Biochemist: The target is a thioredoxin family protein from Gemmatimonadota.

Target sequence: MTNVITKARYYEGETFAEFIARPTIKNREMWVALTHRVAIPLEISARVEALHGQWHLLVLSEDWCGDSINIVPIVAKLTESVSNMDMRILERDQNLDIMDAHLTNGKSRSIPIVILVNPKFQECGWWGPRPRELQKWVVEKGMQLPKDERYKQIRTYYARDHGLTTMREIVEMLEECCVRGPALTAGAG

Starting minibinder: QELSPEEATALMLRALAEYEEAVENSSELSEEQIDKAFDFYMAAQQAYFEANGVDLEDEDDYYANQ

Predicted structure:
Amino acid sequence: MTNVITKARYYEGETFAEFIARPTIKNREMWVALTHRVAIPLEISARVEALHGQWHLLVLSEDWCGDSINIVPIVAKLTESVSNMDMRILERDQNLDIMDAHLTNGKSRSIPIVILVNPKFQECGWWGPRPRELQKWVVEKGMQLPKDERYKQIRTYYARDHGLTTMREIVEMLEECCVRGPALTAGAG
Amino acid sequence: QELSPEEATALMLRALAEYEEAVENSSELSEEQIDKAFDFYMAAQQAYFEANGVDLEDEDDYYANQ
């Protein structure tokens, strides 16, 4: 297996502050507004703070992506709320080697993708492009709807969920990685 | 009358703030009042996309249609 995530590669990414401050960012007002509304429950940040070592979230995203604008701010606020985790953002279209190592259903270059890297800079899990229940709905029902209606339902989900399912799934991945260690082929996904 | 990009942006931000306030005060409001604020916010968000000539995309549609 080829390890495409190195410490050097991770730090080539932008911080969230750099990403959102880009002069050319698409949909800036909406990015800012959706970021402002994020609230991280104390119980969520406490679960992350309880873990040993410095953790890293490498996010593949683009500023035009509808799921990204609802997820990346959650990740950013989560990492800002704790002392033992940070994040960096790489654009998918400039990093296809990383993207193609993290294909949705083994075939789709879907974003956002959140890649968990442990304190030894070993990848141990990844998440995306959406909360599992939303992605299941998209695949089973949403793809049968007109595009505008599907996007309305997806935006509705994020607005009513308030990022809570995203936070829980990411923290669950982090906690599982901490117990089991880096992603190995010993029958674990 | 079509909204200017600036007007649509202001409308979207106000609708968002009103929805957030409705959720925060939900014990004092009916479900119908909260749903109305939500529907307004979704409509204002769509108007923002249209007036600013921008769209948010979902990669599933792009690759599924290839």
């Amino acid at each position: 297996m080829t390890n495409v995530i190195t410490k050097a590669r991770y730090y080539e990414g932008e911080t969230f502050a750099e990403f959102i401050a880009r002069p050319t960012i698409k949909n800036r007002e909406m990015w800012v507004a959706l970021t402002h509304r994020v609230a991280i429950p104390l119980e969520i940040s406490a679960r992350v703070e309880a873990l040993h070592g410095q953790w890293h979230l490498l996010v593949l995203s683009e500023d035009w992506c509808g799921d990204s604008i609802n997820i990346v701010p959650i990740v950013a606020k989560l990492t800002e709320s704790v002392s033992n985790m940070d994040m960096r953002i790489l654009e998918r279209d400039q990093n296809l080697d990383i993207m193609d190592a993290h294909l949705t259903n083994g075939k789709s270059r879907s974003i956002p993708i959140v890649i968990l890297v442990n304190p030894k800079f070993q990848e141990c899990g990844w998440w995306g492009p959406r909360p599992r229940e939303l992605q299941k709905w998209v695949v089973e029902k949403g793809m049968q709807l007109p595009k505008d209606e599907r996007y309305k339902q997806i935006r509705t989900y994020y607005a009513r969920d308030h990022g809570l399912t995203t936070m829980r799934e990411i923290v669950e991945m982090l906690e599982e990685c901490c117990v089991r260690g880096p992603a190995l082929t010993a029958g674990a996904g | 009358q079509e909204l200017s990009p600036e007007e649509a942006t202001a409308l979207m931000l106000r609708a968002l703030a009103e929805y957030e306030e409705a959720v925060e005060n939900s014990s004092e409001l009916s479900e119908e009042q909260i749903d109305k604020a939500f529907d307004f916010y979704m409509a204002a968000q769509q108007a923002y996309f249209e007036a600013n000539g921008v769209d948010l995309e979902d990669e599933d549609d792009y690759y599924a249609n290839q």

Structural biologist: None of these binders has been made or tested; all structures and binding effects are predictions.

Biochemist: Could asparagine in place of the binder's Asp58 weaken the interaction?

Structural biologist: Unlikely; it should strengthen it. In the binder's loop, Asp58 rests against target Tyr151 and hydrogen-bonds to it through the backbone. Asparagine only grazes target Ser110 and Arg130, and binder Asp35 loses its salt bridge to target Arg160, so the contacts don't explain the gain. This variant becomes the parent for further edits.

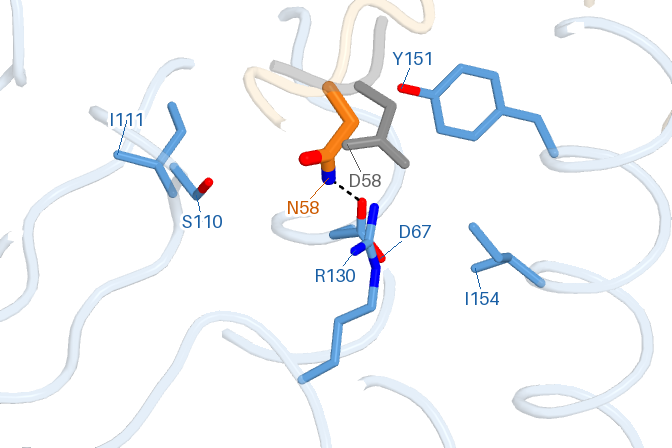
Asparagine in place of Asp58 near target Ser110, Arg130 and Tyr151, with the old side chain gray, the new orange and target residues blue. Here and below, any dashes link polar atoms that lie close in one sampled model; the text follows the consensus of the predictions, so the two can differ.

Biochemist: How does a variant with lysine in place of Leu16, phenylalanine in place of Tyr48, proline in place of Asn58 and serine in place of Asp60 rank against the parent?

Structural biologist: The parent is predicted to bind far more strongly. Its Leu16 lies against target Ala33 and Arg37, its Tyr48 hydrogen-bonds to target Asn27, and its Asp60 pairs with target Arg130. The edits could disrupt all of these, but the variant has no reliable placement, and none can be blamed individually.

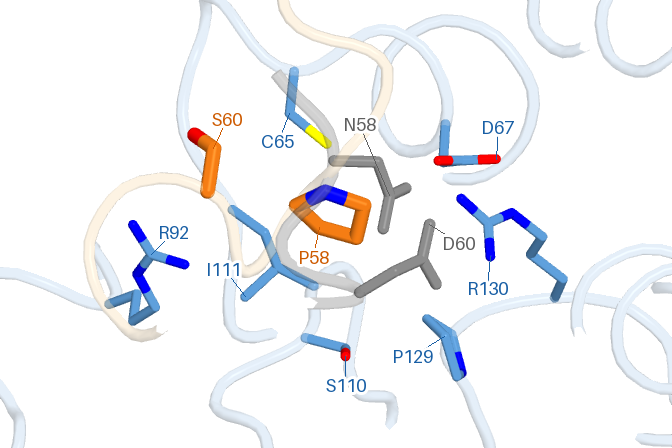
Proline in place of Asn58 and serine in place of Asp60, near target Ser110 and Arg130.

Biochemist: Does the variant with aspartate in place of Ala17 and proline in place of Tyr48 lose affinity?

Structural biologist: Yes, a large loss is predicted, with no convincing bound arrangement. Ala17 has no stable contact, whereas Tyr48 meets target Asn27 and Met30. Proline removes that ring and may distort helix 2, though the aspartate could also contribute.

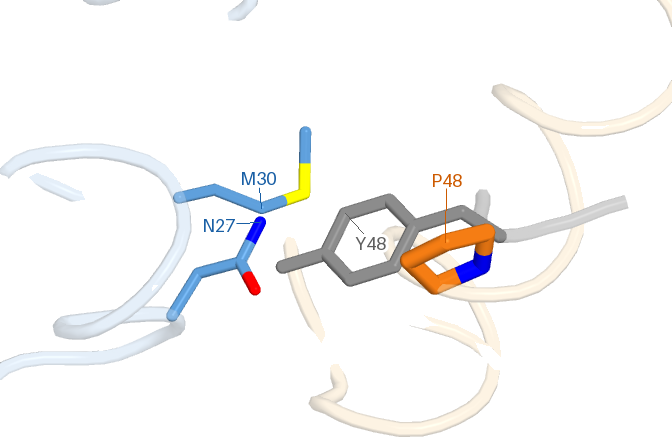
Proline in place of Tyr48, beside target Asn27 and Met30.

Biochemist: Does binding get worse or better with histidine in place of Asn58 and phenylalanine in place of Tyr62?

Structural biologist: Worse, most likely. Histidine gives up the faint contacts with target Ser110 and Arg130, and neither ring at position 62 in helix 3 engages the target consistently. Such small differences leave the decline largely unexplained.

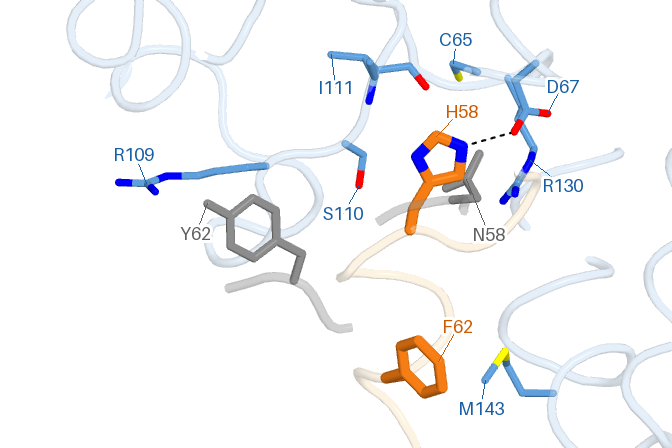
Histidine in place of Asn58 and phenylalanine in place of Tyr62, near target Arg109, Ser110 and Arg130.

Biochemist: Could threonine in place of Ala17 and glutamine in place of Glu59 weaken the interaction?

Structural biologist: Unlikely; it should stay similar, so the parent stays. Position 17 remains without a stable contact. Glu59, in helix 3, lies against target Trp64 and forms a salt bridge with target Arg92, while neutral glutamine only brushes that arginine and nearby residues. The bridge seems dispensable here.

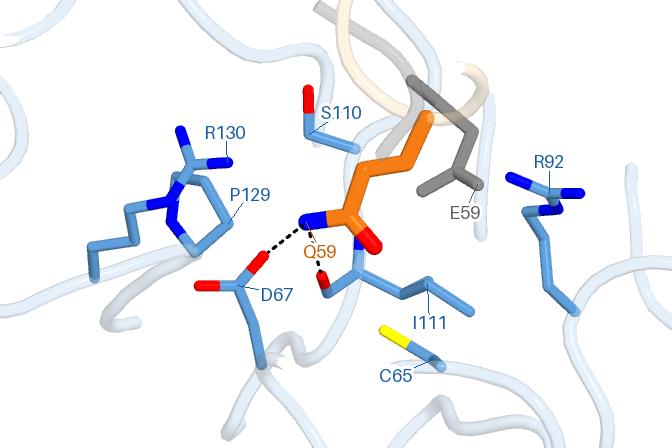
Glutamine in place of Glu59, near target Arg92, Ser110 and Ile111.

Biochemist: Which binds more strongly, the parent or a variant with asparagine in place of both Leu13 and Gln46?

Structural biologist: The parent, by a wide predicted margin. Position 13 in helix 1 hardly reaches the target either way, and Asn46 keeps the hydrogen bond to target Arg155. However, the binder shifts, losing the packing of its Phe38 against target Thr156 and its Gln45 against target Arg155. Asparagine suits helices poorly, which may unsettle both segments.

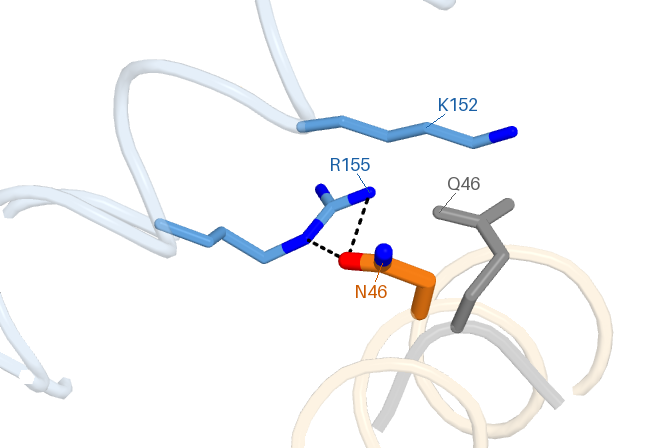
Asparagine in place of Gln46, near target Lys152 and Arg155.

Biochemist: Is affinity lost with arginine in place of Thr9 and aspartate in place of Tyr41?

Structural biologist: Yes, predicted affinity falls sharply. Arg9 adds a salt bridge to target Glu29, and Asp41 forms one with target Arg37. But the Tyr41 ring no longer covers target Ala159, and binder Gln45 loses its packing against target Arg155. Exposed charge pairs may be poor compensation for close packing.

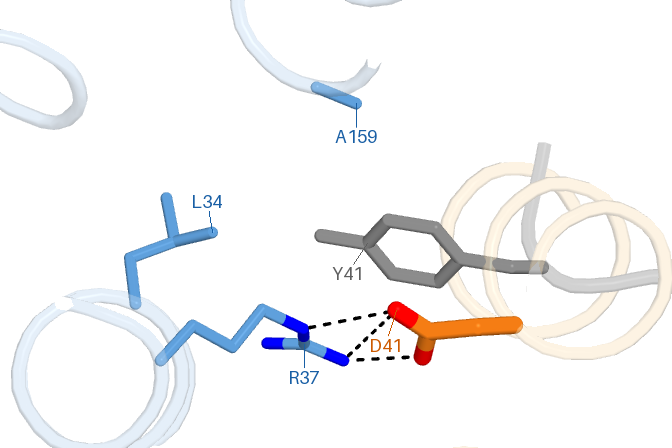
Aspartate in place of Tyr41, near target Leu34, Arg37 and Ala159.

Biochemist: Is binding worse or better with serine in place of Glu59 and aspartate in place of Tyr63?

Structural biologist: Most likely neither. Position 59 trades target Trp64 and Arg92 for target Ser110, and position 63 lets go of target Lys107 and Ser108. These helix 3 contacts appear to add little to this parent, which we keep.

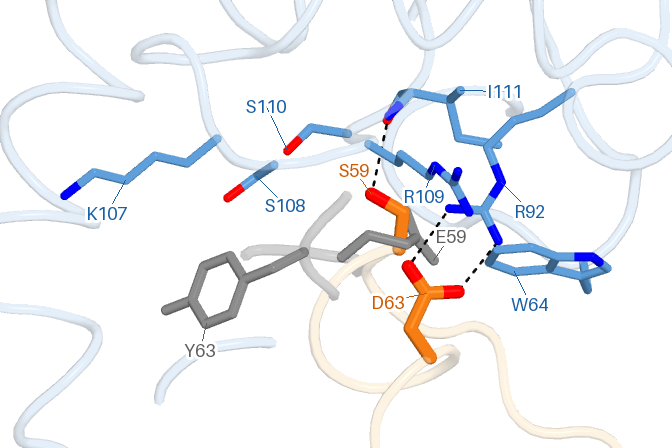
Serine in place of Glu59 and aspartate in place of Tyr63, near target Trp64, Arg92, Lys107 and Ser110.

Biochemist: Could leucine in place of Phe38 and arginine in place of Ala64 weaken the interaction?

Structural biologist: Unlikely; it should be stronger, making this the new parent. In helix 2, Leu38 keeps contact with target Arg160 but gives up target Thr156 and Ala159. Where Ala64 skimmed target Lys107, the longer arginine reaches target Met143. Binder Tyr19 also settles against target Ala159, and binder Glu57 pairs with target Lys147. Either edit could be responsible.

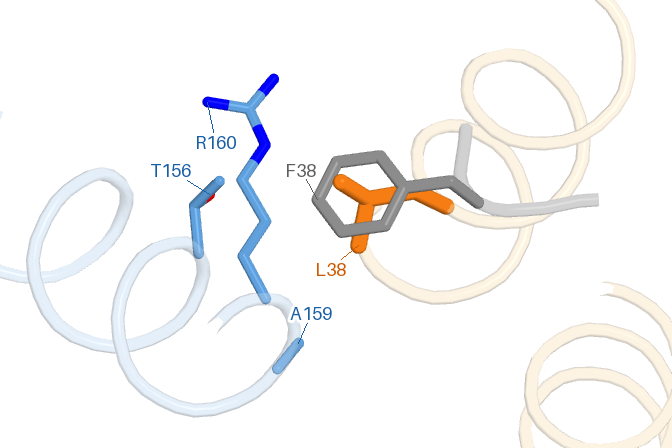
Leucine in place of Phe38, beside target Thr156, Ala159 and Arg160.

Biochemist: Rank tryptophan in place of Tyr19 against the parent: which binds more strongly?

Structural biologist: Neither; they look equivalent in the predictions, so tyrosine stays. Both rings, on helix 1, lie against target Ala159 and hydrogen-bond to its backbone. The larger tryptophan adds target His162, perhaps offset by losses elsewhere, including the bridge from binder Glu59 to target Arg92.

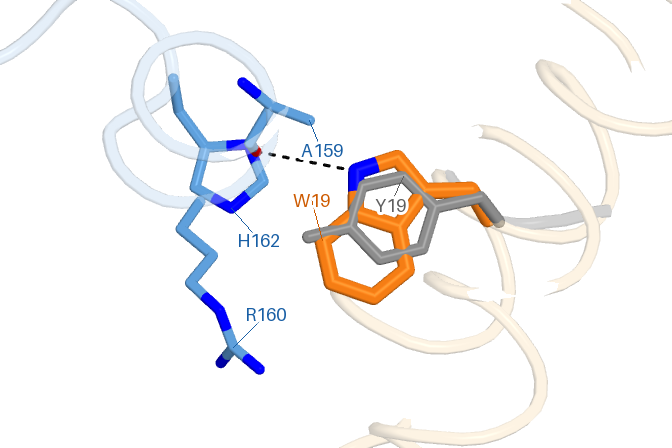
Tryptophan in place of Tyr19, beside target Ala159 and His162.

Biochemist: Does the variant with glutamine in place of Tyr48 and tyrosine in place of Glu57 lose affinity?

Structural biologist: No, predicted affinity is preserved, and the parent stays. Gln48 hydrogen-bonds to target Asn27 instead of covering target Met30. Tyr57 replaces the salt bridge to target Lys147 with packing and adds a hydrogen bond to target Asp148. The binder shifts, and gains and losses seem to cancel.

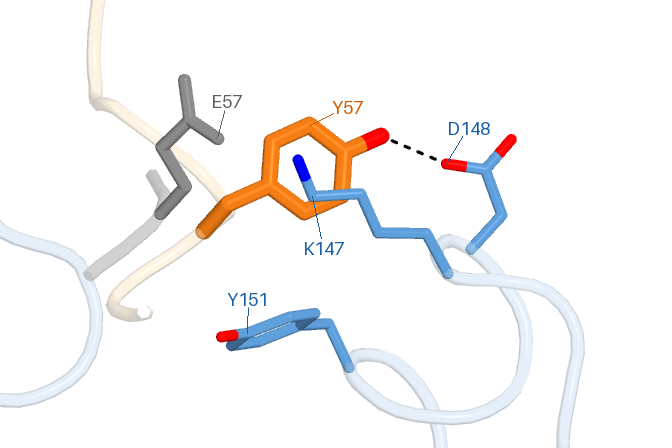
Tyrosine in place of Glu57, near target Lys147, Asp148 and Tyr151.

Biochemist: Does binding get worse or better with valine in place of Asp55 and aspartate in place of Asn58?

Structural biologist: Better, most likely, and both edits carry forward. Asp55 only grazes target Trp64; in the repositioned binder, Val55 sits against that ring and makes backbone-to-backbone hydrogen bonds with target Trp64 and Gly66. A nonpolar side chain plausibly suits this aromatic surface. The restored Asp58 exchanges contacts around target Asp67 and Tyr151 for target Trp64 and a salt bridge with target Arg92. Asparagine fared better earlier, so the preference at 58 may depend on its neighbors, or valine may supply the gain.

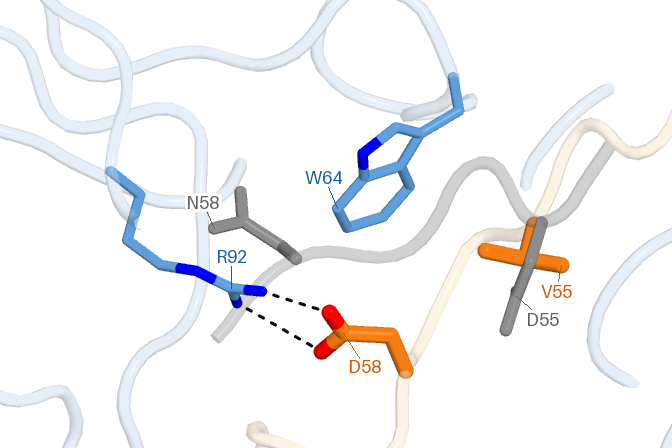
Valine in place of Asp55 and aspartate in place of Asn58 near target Trp64 and Arg92, with the old binder overlaid on the new pose.

Biochemist: Could glycine in place of Leu56 and glutamate in place of Tyr62 weaken the interaction?

Structural biologist: Yes, they likely weaken it. The loop's Leu56 nestles among target Gly66, Asp67, Tyr151 and Ile154. Glycine has no side chain to fill that space, and the binder shifts. Glu62 makes only glancing contacts where tyrosine had no stable ones. I suspect the missing leucine, though this pair cannot establish that.

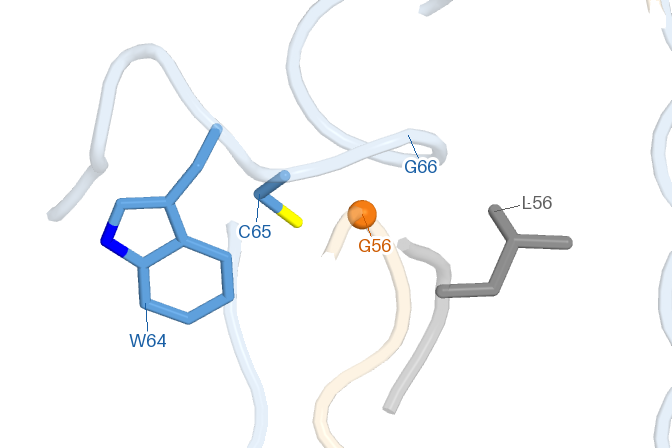
Glycine in place of Leu56 near target Trp64, Cys65 and Gly66, with the old binder overlaid on the new pose.

Biochemist: How does the parent rank against a variant with alanine in place of both Gln46 and Phe49, phenylalanine in place of Tyr62 and glutamate in place of Tyr63?

Structural biologist: The variant is predicted to be stronger and becomes the parent. Ala46 loses the hydrogen bond to target Arg155, and Ala49 gives up target Met30, Gly66 and Arg155. Neither tyrosine had a stable contact, but Phe62 lies against target Ser108 and Arg109, and Glu63 brushes target Lys107. Binder Glu57 also switches from target Arg150 and Tyr151 to target Trp64, Arg92 and Arg130. Trimming helix 2 may let the loop settle differently, but no edit can take sole credit.

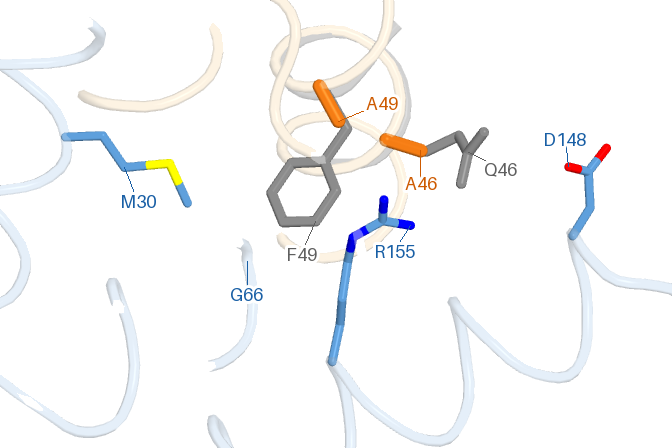
Alanine in place of Gln46 and Phe49, near target Met30, Gly66 and Arg155.

Biochemist: Is affinity lost with leucine in place of Met42 and alanine in place of Glu57?

Structural biologist: Yes, a loss is expected. Leu42 preserves the packing against target Arg155 and Thr156. Ala57 cannot pair with target Arg92 and moves to target Tyr151 and Ile154, while the binder shifts and its Val55 leaves target Trp64. The disturbed loop seems the likelier cause, although the edits aren't separated.

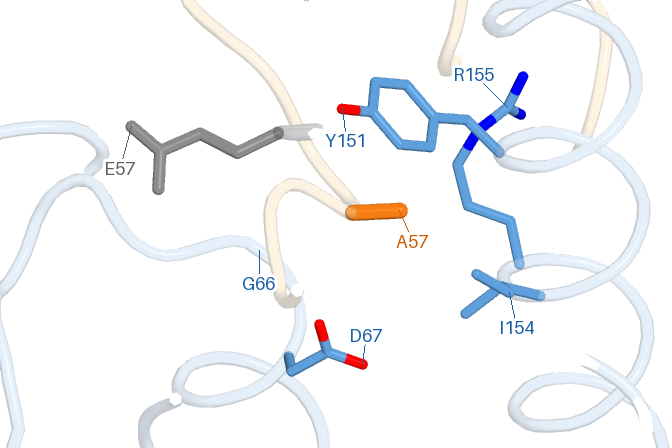
Alanine in place of Glu57 near target Tyr151 and Ile154, with the old binder overlaid on the new pose.

Biochemist: Is binding worse or better with tryptophan in place of Tyr19 and glutamate in place of Asp39?

Structural biologist: Most likely neither, so the parent stays. Tryptophan again holds target Ala159, this time losing target His162. Glu39 reaches from helix 2 to form a salt bridge with target Lys152, where the shorter aspartate had no stable partner, yet no net benefit follows.

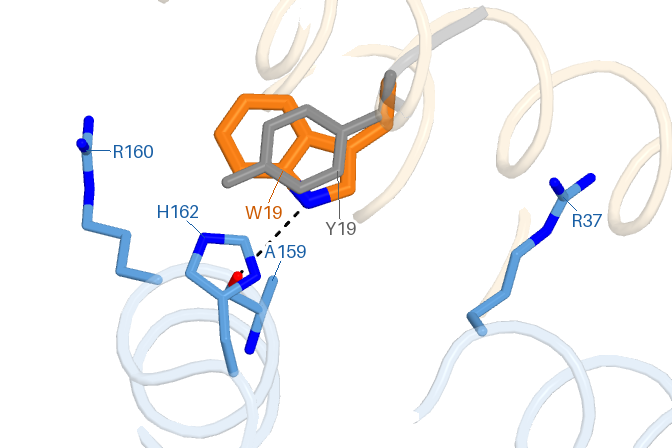
Tryptophan in place of Tyr19, near target Arg37, Ala159 and His162.

Biochemist: Could glycine in place of Leu56, on its own, weaken the interaction?

Structural biologist: Yes, it likely weakens it greatly. Leucine's packing against target Gly66, Asp67, Tyr151 and Ile154, and its backbone hydrogen bond to that tyrosine, dwindle to a faint touch on the tyrosine. This isolates the position: glycine probably both empties a pocket and loosens the loop.

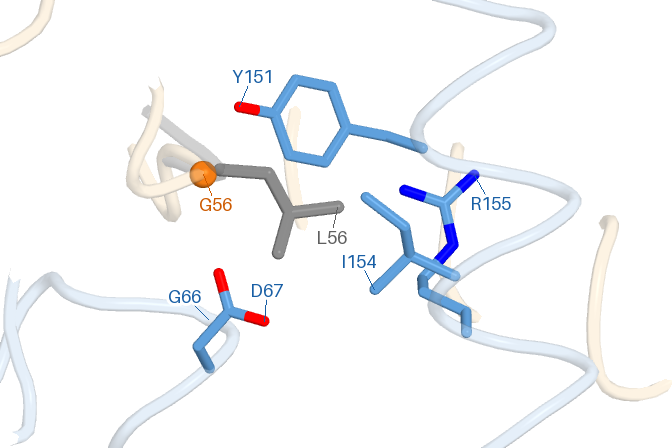
Glycine in place of Leu56, among target Gly66, Asp67, Tyr151 and Ile154.

Biochemist: Rank alanine in place of Lys36 against the parent: which binds more strongly?

Structural biologist: Neither; their predicted binding is equivalent, so lysine stays. Neither residue at this helix 2 position holds on to the target. Neighboring binder Asp35 loses its salt bridge with target Arg160, apparently at little cost.

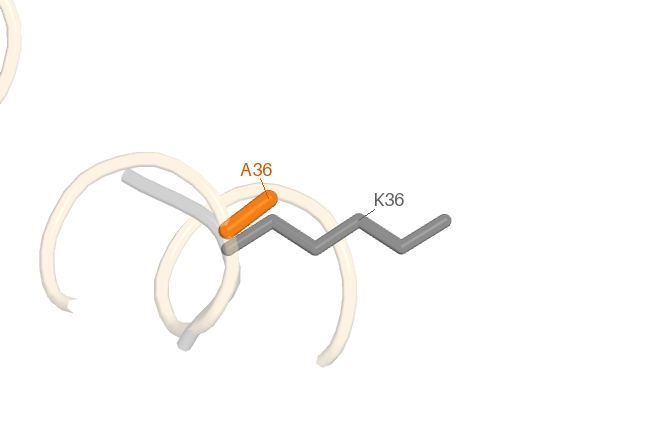
Alanine in place of Lys36, with no target residue close enough to draw.

Biochemist: Which design is best overall?

Structural biologist: The current parent, predicted to bind far better than the start. It carries Leu38, Ala46, Ala49, Val55, Phe62, Glu63 and Arg64, with position 58 back to aspartate.

Final sequence: QELSPEEATALMLRALAEYEEAVENSSELSEEQIDKALDFYMAAQAAYAEANGVVLEDEDDFERNQ

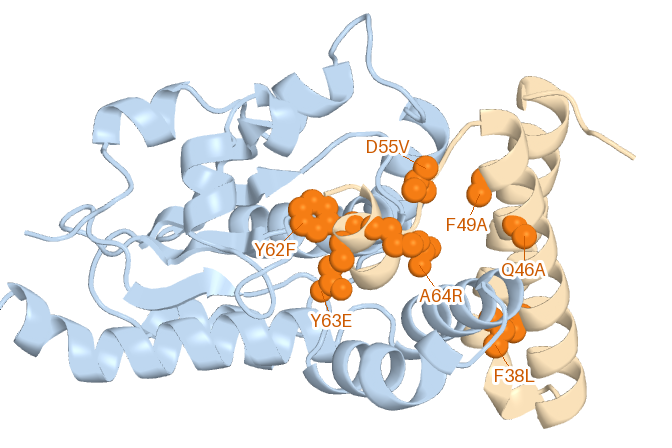
The final complex, with the target pale blue, the binder pale orange and side chains that differ from the start as orange spheres.

Biochemist: What does this target want from a binder?

Structural biologist: The predictions favor a closely fitted loop, most clearly a hydrophobic side chain such as Leu56 against target Tyr151 and Ile154. Beside it, the best design has nonpolar Val55 on target Trp64, acidic Glu57 facing target Arg92, and acidic Asp58 facing target Lys147 and Arg150, though their individual contributions are less certain.

Along the helices, they favor packing: Leu16 against target Ala33 and Arg37, Tyr41 on target Ala159, and Phe62 against target Ser108 and Arg109, all judged from combined edits. Position 19 accepts either tyrosine or tryptophan, and position 48 seems to suit a side chain that can hydrogen-bond to target Asn27.

They disfavor glycine at 56 and, less conclusively, proline or asparagine within the first two helices. Extra surface salt bridges bring no dependable predicted gain, especially when they come at the expense of packing.